# Designing a minibinder for a Rhodanobacter DUF4145 domain

The surface covered by this binder is a largely helical face of a DUF4145 domain-containing protein from a Rhodanobacter species. Aromatic and aliphatic side chains run along it, with a group of arginines near the C-terminus. The binder, 85 residues long, lays its first helix across this face.

Target sequence: MPVNEAPEHVDLSVAKAFIDGLDVLQVKKWTLAAGSFRTALDRATKILWDEPKDGVKAPQTLAARIKELGPRMGIAQSLIEWANNVRVVGNEIHELGEVSEEDAMDAAHFTEMFLIYTFTLPRQVADFRVRRKP

Starting binder: HKKRRKFFSEEDREELLKAFDTALTVFIFLAQQEAKKKGEPISAEDAIEEAVKEVKETYPELLDDDDARELFEEAVERIVRRFKR

The two are predicted to dock like this:
Amino acid sequence: MPVNEAPEHVDLSVAKAFIDGLDVLQVKKWTLAAGSFRTALDRATKILWDEPKDGVKAPQTLAARIKELGPRMGIAQSLIEWANNVRVVGNEIHELGEVSEEDAMDAAHFTEMFLIYTFTLPRQVADFRVRRKP
Amino acid sequence: HKKRRKFFSEEDREELLKAFDTALTVFIFLAQQEAKKKGEPISAEDAIEEAVKEVKETYPELLDDDDARELFEEAVERIVRRFKR
Repeated sequence: MPVNEAPEHVDLSVAKAFIDGLDVLQVKKWTLAAGSFRTALDRATKILWDEPKDGVKAPQTLAARIKELGPRMGIAQSLIEWANNVRVVGNEIHELGEVSEEDAMDAAHFTEMFLIYTFTLPRQVADFRVRRKP
Repeated sequence: HKKRRKFFSEEDREELLKAFDTALTVFIFLAQQEAKKKGEPISAEDAIEEAVKEVKETYPELLDDDDARELFEEAVERIVRRFKR
């Protein structure tokens, strides 16, 4: 079976949750996979909040963190909206018990894109700028 | 007397070009998905235009760098060719 990977430069705790979701997705456990992607977002949004920057505490719920993270970081609104969709899919209560294959696959894809935009791309850009200095 | 860009290696170029291509692809996909949800189909050209706008809004200071802007424009050109073939 192929080895699942997280995007580059993603925090280890976030990457673990994302990889767990992919592993579970491969064995067609859709609801468990969506839960793992929700966990990845929960961890990611806590880290991205960066409380030391200004001392403002992260909202306690994932929903509030996603809502407020866009203005705080300047993240594209469409990406914030899809992060919220992953949160909802990963919450079984709102799905009345089961997550479909299509929804789990969408959650995986959107979580990956979120991690790329918030961890991978900013680090690649920063590394590029450092490498260009004499 | 042409000045070489000593620290803009082929590896650095490829990495940033790939990052821009990935970013554009993500936003094209999101624009297309949003259009499908609303029942308002979007052309590839319009989805690309929205993606370009989103990347510029995400990395405005990066695109002030001539080298990065050049790579971004190349990434856009490659995506346009992909949809016109």

All structures and outcomes described here are computed, and none comes from an experiment. Each variant edits the binder and is compared with the parent sequence, the best design up to that point.

## Q33M and L62Q

With Q33M in helix 1 and L62Q in helix 3, predicted binding is about the same. M33 keeps the glutamine's contact with target W82 and also reaches F110, while the polar Q62 only grazes target V125 and R129, where leucine rested against V125. A hydrophobic gain may offset a loss. Neither edit is kept.

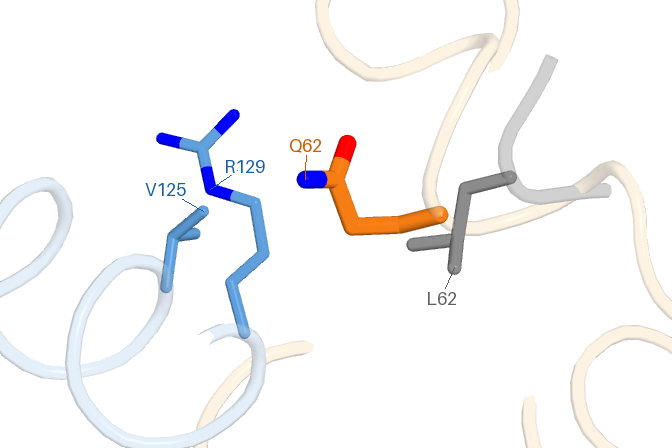
L62Q near target V125 and R129, with the old binder laid onto the new pose, the old side chain gray, the new one orange and target residues blue. In every panel, a dashed line is a polar contact in that particular model; only those that persist from model to model count as bonds in the text.

## F29L

The helix 1 edit F29L is predicted to bind more weakly. Phenylalanine lies against the target's H109 and F110, whereas the leucine variant has no reliable pose. Leucine may suit these rings less well than a flat aromatic does, though the uncertain structure cannot confirm it. F29 stays.

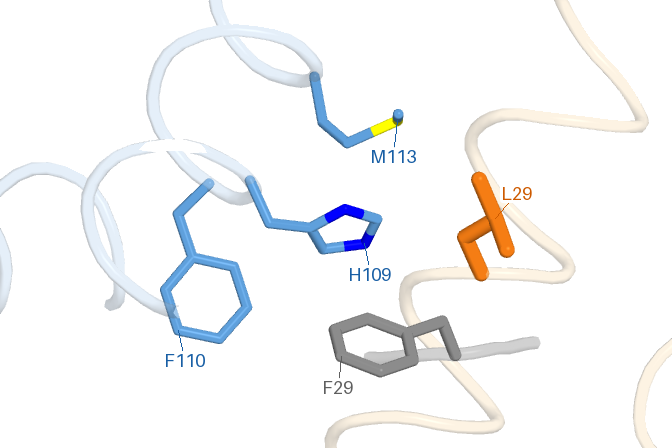
F29L with target H109, F110 and M113.

## L24R and V26P

Combining L24R and V26P in helix 1 gives a variant predicted to bind worse. L24 has no consistent target contact, V26 touches target M113, and the edited binder cannot be placed with confidence. Proline lacks the backbone NH that a helix needs and is a plausible cause, but the arginine may contribute. Both are discarded.

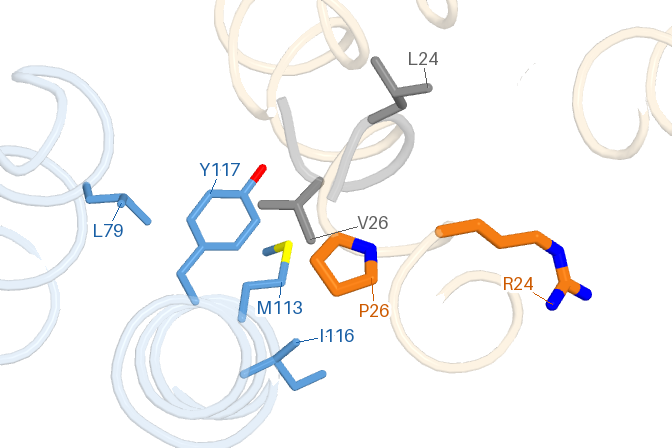
V26P and L24R with target L79, M113, I116 and Y117.

## F7P

F7P, in the N-terminal loop, is predicted to bind more tightly. The phenylalanine leaned on target R132, which proline hardly reaches. Instead, the binder's K6 gains a backbone hydrogen bond to R132, and its R5 settles against that arginine despite their like charges. Proline restricts the backbone and may hold the loop in a shape that favors these contacts. This variant becomes the parent sequence.

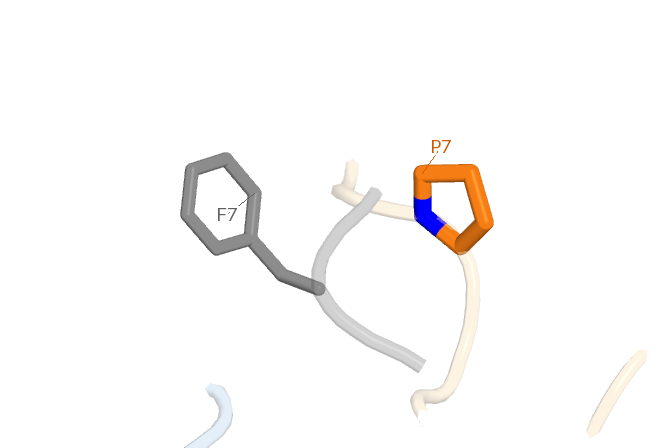
F7P, with the old binder laid onto the new pose and no target residue close enough to draw.

## K3F and Q33M

Predicted binding is essentially unchanged by K3F, in the N-terminal loop, together with Q33M. Position 3 loses its contact with target P134. Methionine again touches target W82 and F110, where this parent's glutamine touches F110. Neither change appears to matter much, and the parent sequence stands.

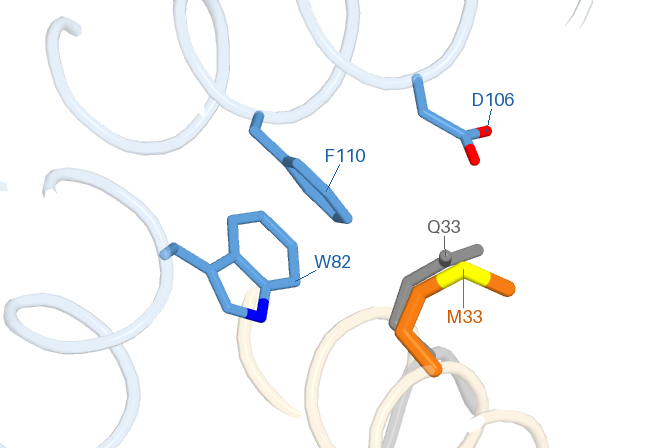
Q33M with target W82, D106 and F110.

## F29M and Y59R

The variant carrying F29M and Y59R is predicted to bind more weakly. In the parent, F29 nestles among target W82, H109, F110 and M113, and the loop residue Y59 covers target L121 and V125. The variant has no dependable pose. Both rings leave largely nonpolar sites at once, so either edit could be responsible, and neither is retained.

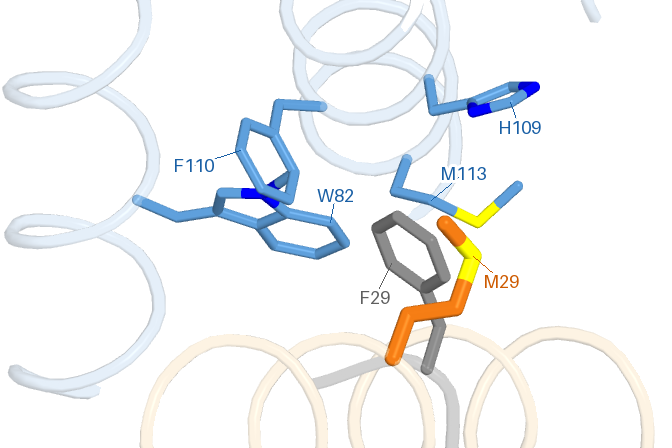
F29M with target W82, H109, F110 and M113.

## V26W

With V26W in helix 1, the design is predicted to bind worse. Valine fits against the target's W82, M113 and I116. Tryptophan keeps M113 but extends to H109 and F110, where the binder's F29 sits. Binder F29 and Q33 lose target F110, and binder L30 loses target S78, suggesting that the large ring crowds its neighbors. Valine remains.

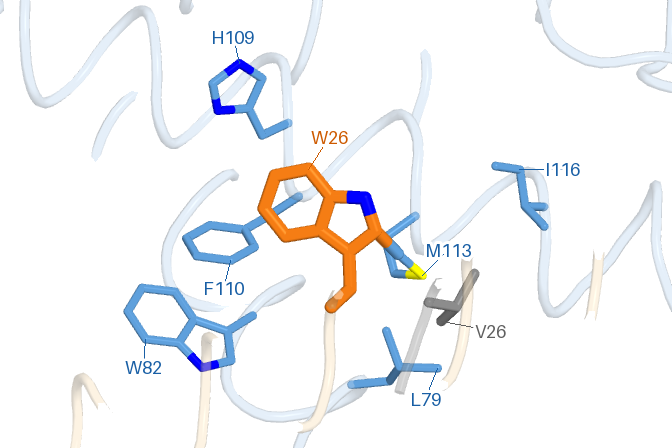
V26W with target L79, W82, H109, F110, M113 and I116.

## K3A

K3A makes no appreciable difference to predicted binding. Shortening this loop residue removes its contact with target P134, and the binder's R5 no longer rests on target R132. As with K3F, the P134 contact seems dispensable. The edit is not carried forward.

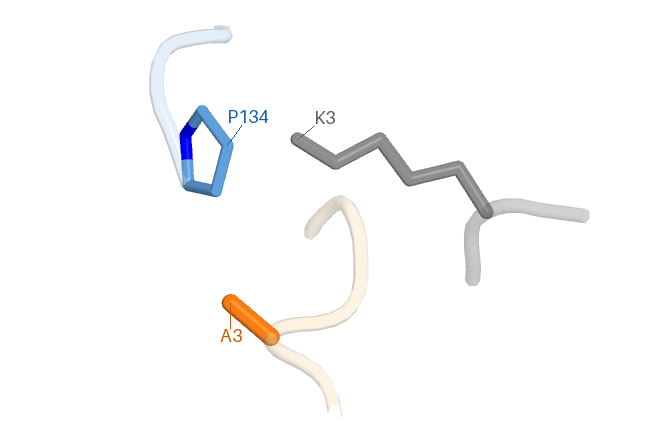
K3A near target P134, with the old binder laid onto the new pose.

## K6Q and F29N

The pair K6Q and F29N is predicted to bind about as well as the parent. In the loop, Q6 preserves the backbone hydrogen bond to target R132. In helix 1, N29 gives up the ring's contacts with target F110 and M113, but still touches W82 and hydrogen-bonds to H109. That bond, which neither leucine's nor methionine's side chain can readily supply, may compensate for the lost packing. The parent sequence is unchanged.

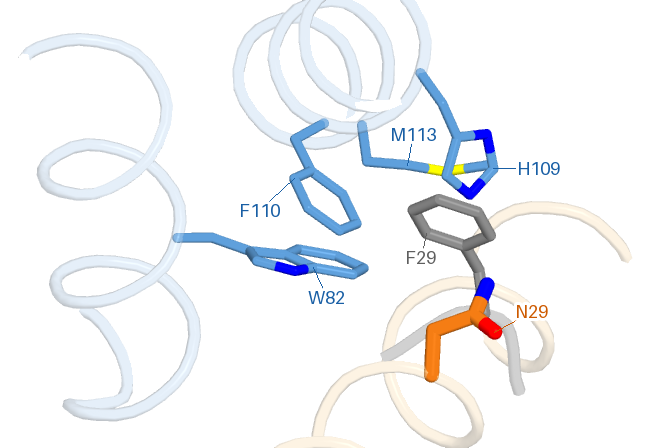
F29N with target W82, H109, F110 and M113.

## K6R and V26T

Weaker binding is predicted for K6R with V26T. R6 only brushes target R131 and R132, and the backbone hydrogen bond made by K6 disappears. T26 keeps target M113 and meets Y117 but leaves W82 and I116. Threonine has roughly valine's shape, so its hydroxyl may be unwelcome on this nonpolar patch, although the two edits cannot be separated. This variant is dropped.

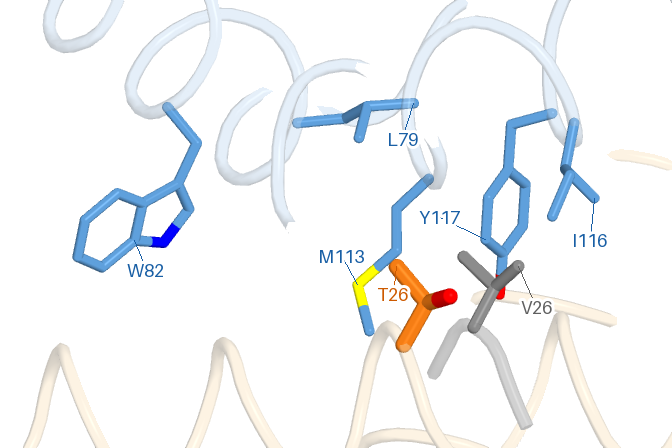
V26T with target L79, W82, M113, I116 and Y117.

## E34M and L62Y

E34M in helix 1 and L62Y in helix 3 together are predicted to bind worse. Glutamate hydrogen-bonds to target S78 while sitting near the like-charged E81. Methionine removes that repulsion but loses the bond, making only glancing contact with E81 and W82. Y62 touches target V125 as leucine did, and binder F29 loses target F110. The hydrogen bond may be worth more than the repulsion costs. Neither edit survives.

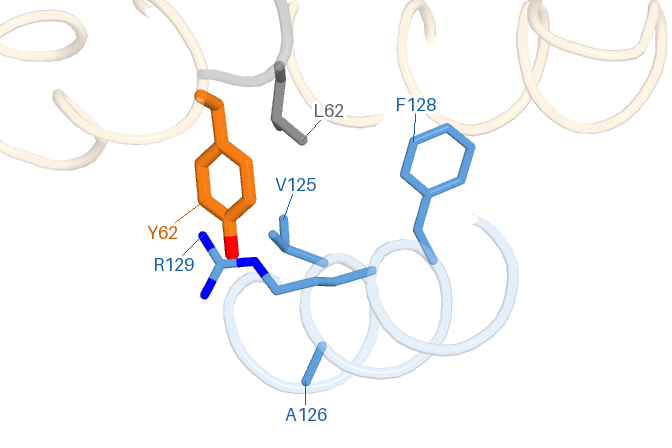
L62Y with target V125, A126, F128 and R129.

## F8E and Y59I

Two loop edits, F8E and Y59I, yield a variant predicted to bind more weakly. F8 lies against target F128 and R132, but glutamate merely skims R131, forming no salt bridge. I59 holds target L121 and lets go of V125. The pose shifts, and binder K6 loses its bond to target R132. New contacts elsewhere apparently cannot replace the lost packing, and the parent sequence is retained.

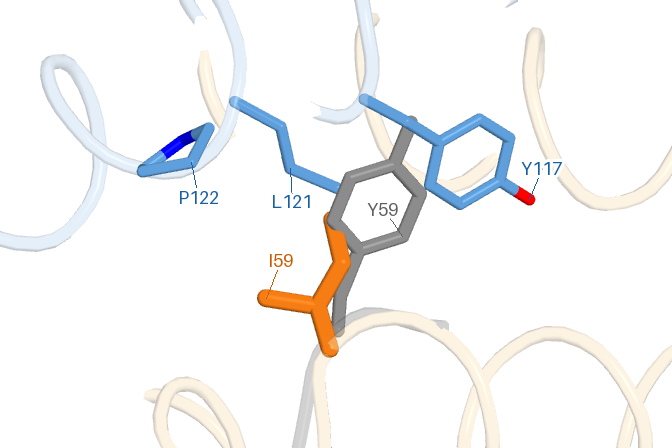
Y59I near target Y117, L121 and P122, with the old binder laid onto the new pose.

## F8Y and Y59F

The design is predicted to bind worse with F8Y and Y59F, which add one hydroxyl and remove another. Y8 keeps target F128 but not R132. F59 contacts target Y117, L121 and P122, leaving V125. Ring placement may therefore matter as well as aromatic character, though the pair does not reveal which edit is costly. Both are set aside.

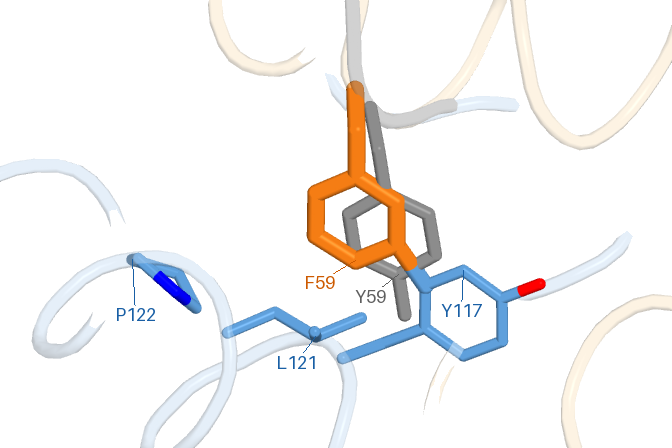
Y59F near target Y117, L121 and P122, with the old binder laid onto the new pose.

## F8L and K36H

F8L with K36H leaves predicted binding roughly level. Leucine maintains the loop's contacts with target F128 and R132, so a ring seems unnecessary at position 8. In helix 1, histidine forfeits lysine's salt bridge to target E102 at no evident cost. The parent sequence stays in place.

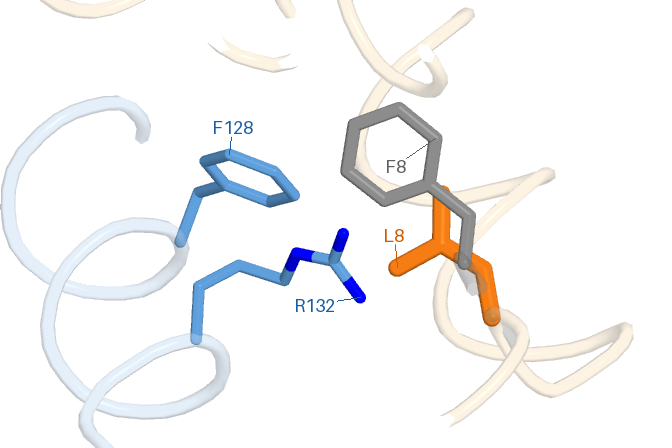
F8L with target F128 and R132.

## V26H

V26H is predicted to bind more weakly. Histidine touches target E112 and M113, abandoning valine's contacts with W82 and I116. As with tryptophan, binder F29 and Q33 lose target F110, and here binder Y59 also loses target V125. A larger, polar ring appears to fit this helix position poorly, so valine is kept.

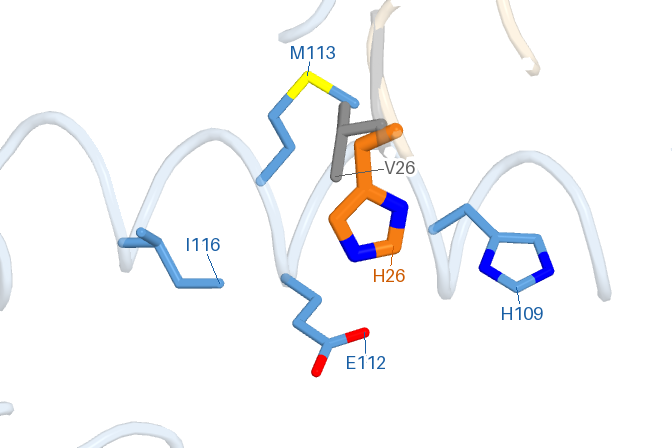
V26H with target H109, E112, M113 and I116.

## L30I and E61D

With L30I in helix 1 and E61D in helix 3, the design is predicted to bind much more tightly. Isoleucine keeps leucine's contact with target W82 and trades S78 for the nonpolar L79. The shorter D61 retains the salt bridge to target R129 without lying against it. Elsewhere, target Q124 gains a contact from binder K18 and a hydrogen bond from binder T22. The helix may be seated better, but these modest changes do not fully explain so large a gain, and neither edit is tested alone. Both enter the parent sequence.

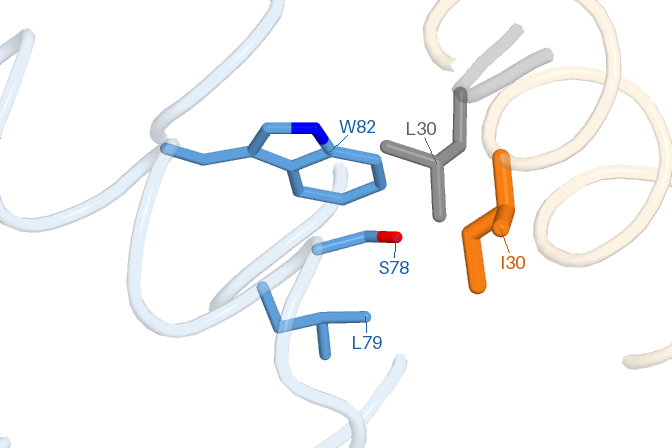
L30I with target S78, L79 and W82.

## K18T

The helix 1 edit K18T is predicted to bind worse. Lysine forms a salt bridge with the target's E8 and lies along Q124. Threonine, short and uncharged, loses the bridge and scarcely reaches Q124. Both length and charge probably help here, and K18 is preserved.

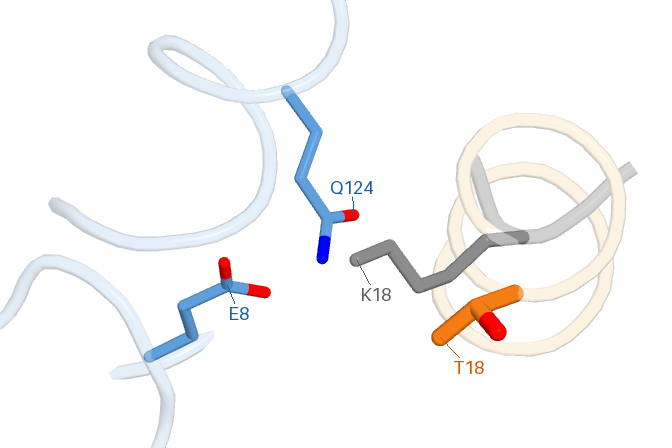
K18T with target E8 and Q124.

## K6R and A19V

Tighter binding is predicted for K6R combined with A19V. In the loop, R6 keeps lysine's hydrogen bonds with target R131 and R132, despite approaching their positive charges. In helix 1, alanine only grazed target L121 and Q124, while the larger valine sits against Q124. Binder D12 gains a salt bridge to target R132 as binder D65 loses one. Valine may fill a gap, but it is not tested alone, and K6R also appeared in a variant predicted to bind worse. Both edits are carried forward.

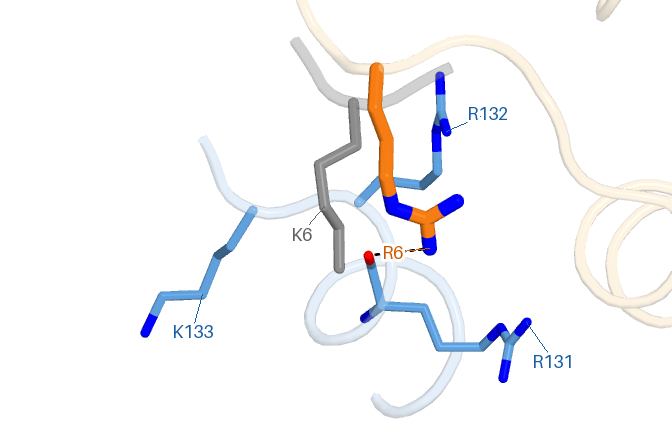
K6R with target R131, R132 and K133.

## The resulting design

The best design overall carries K6R, F7P, A19V, L30I and E61D. It is predicted to bind far better than the starting binder, and its interface is modelled with confidence.

Final binder: HKKRRRPFSEEDREELLKVFDTALTVFIFIAQQEAKKKGEPISAEDAIEEAVKEVKETYPDLLDDDDARELFEEAVERIVRRFKR

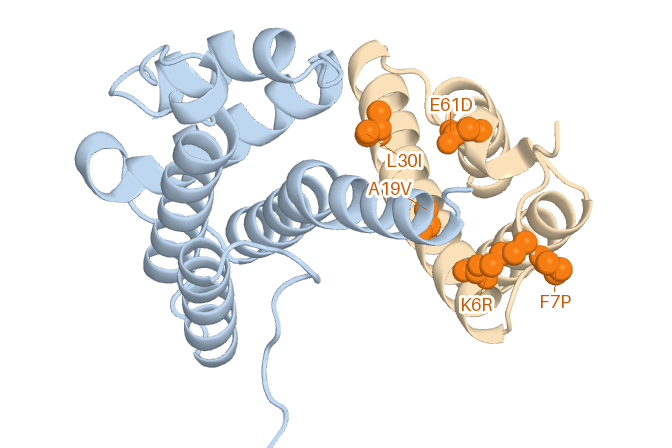
The whole final complex, with the target pale blue, the binder pale orange and side chains that differ from the start as orange spheres.

## What this target wants from a binder

The predictions favor a helix laid along the target's nonpolar strip. Binder position 26, facing target I116 and Y117 in the final design, does best with compact, nonpolar valine. Binder F29 covers target W82, H109, F110 and M113, although an asparagine bonded to H109 appears tolerated. Isoleucine at 30 belongs to the most beneficial pair, even though it is not among the final model's contacts. Further along the target, binder Y59 spans L121 and V125, and nonpolar phenylalanine or leucine at binder position 8 covers F128.

Polar partners are favored around this strip. Binder K18, V19 and T22 surround target Q124, with the long, positive lysine also reaching target E8. Binder E34 hydrogen-bonds to target S78, while the acidic binder residues D12 and D61 pair with the target's R131, R132 and R129. Proline at binder position 7 appears to help the loop's backbone engage R132.

The predictions argue against bulky, polar or helix-breaking residues at binder position 26, leucine at 29 and a short, neutral residue at 18. Replacing Y59 also looks risky, although every such variant carries a second edit. Binder positions 3, 33 and 36 appear to offer little gain from the substitutions tried.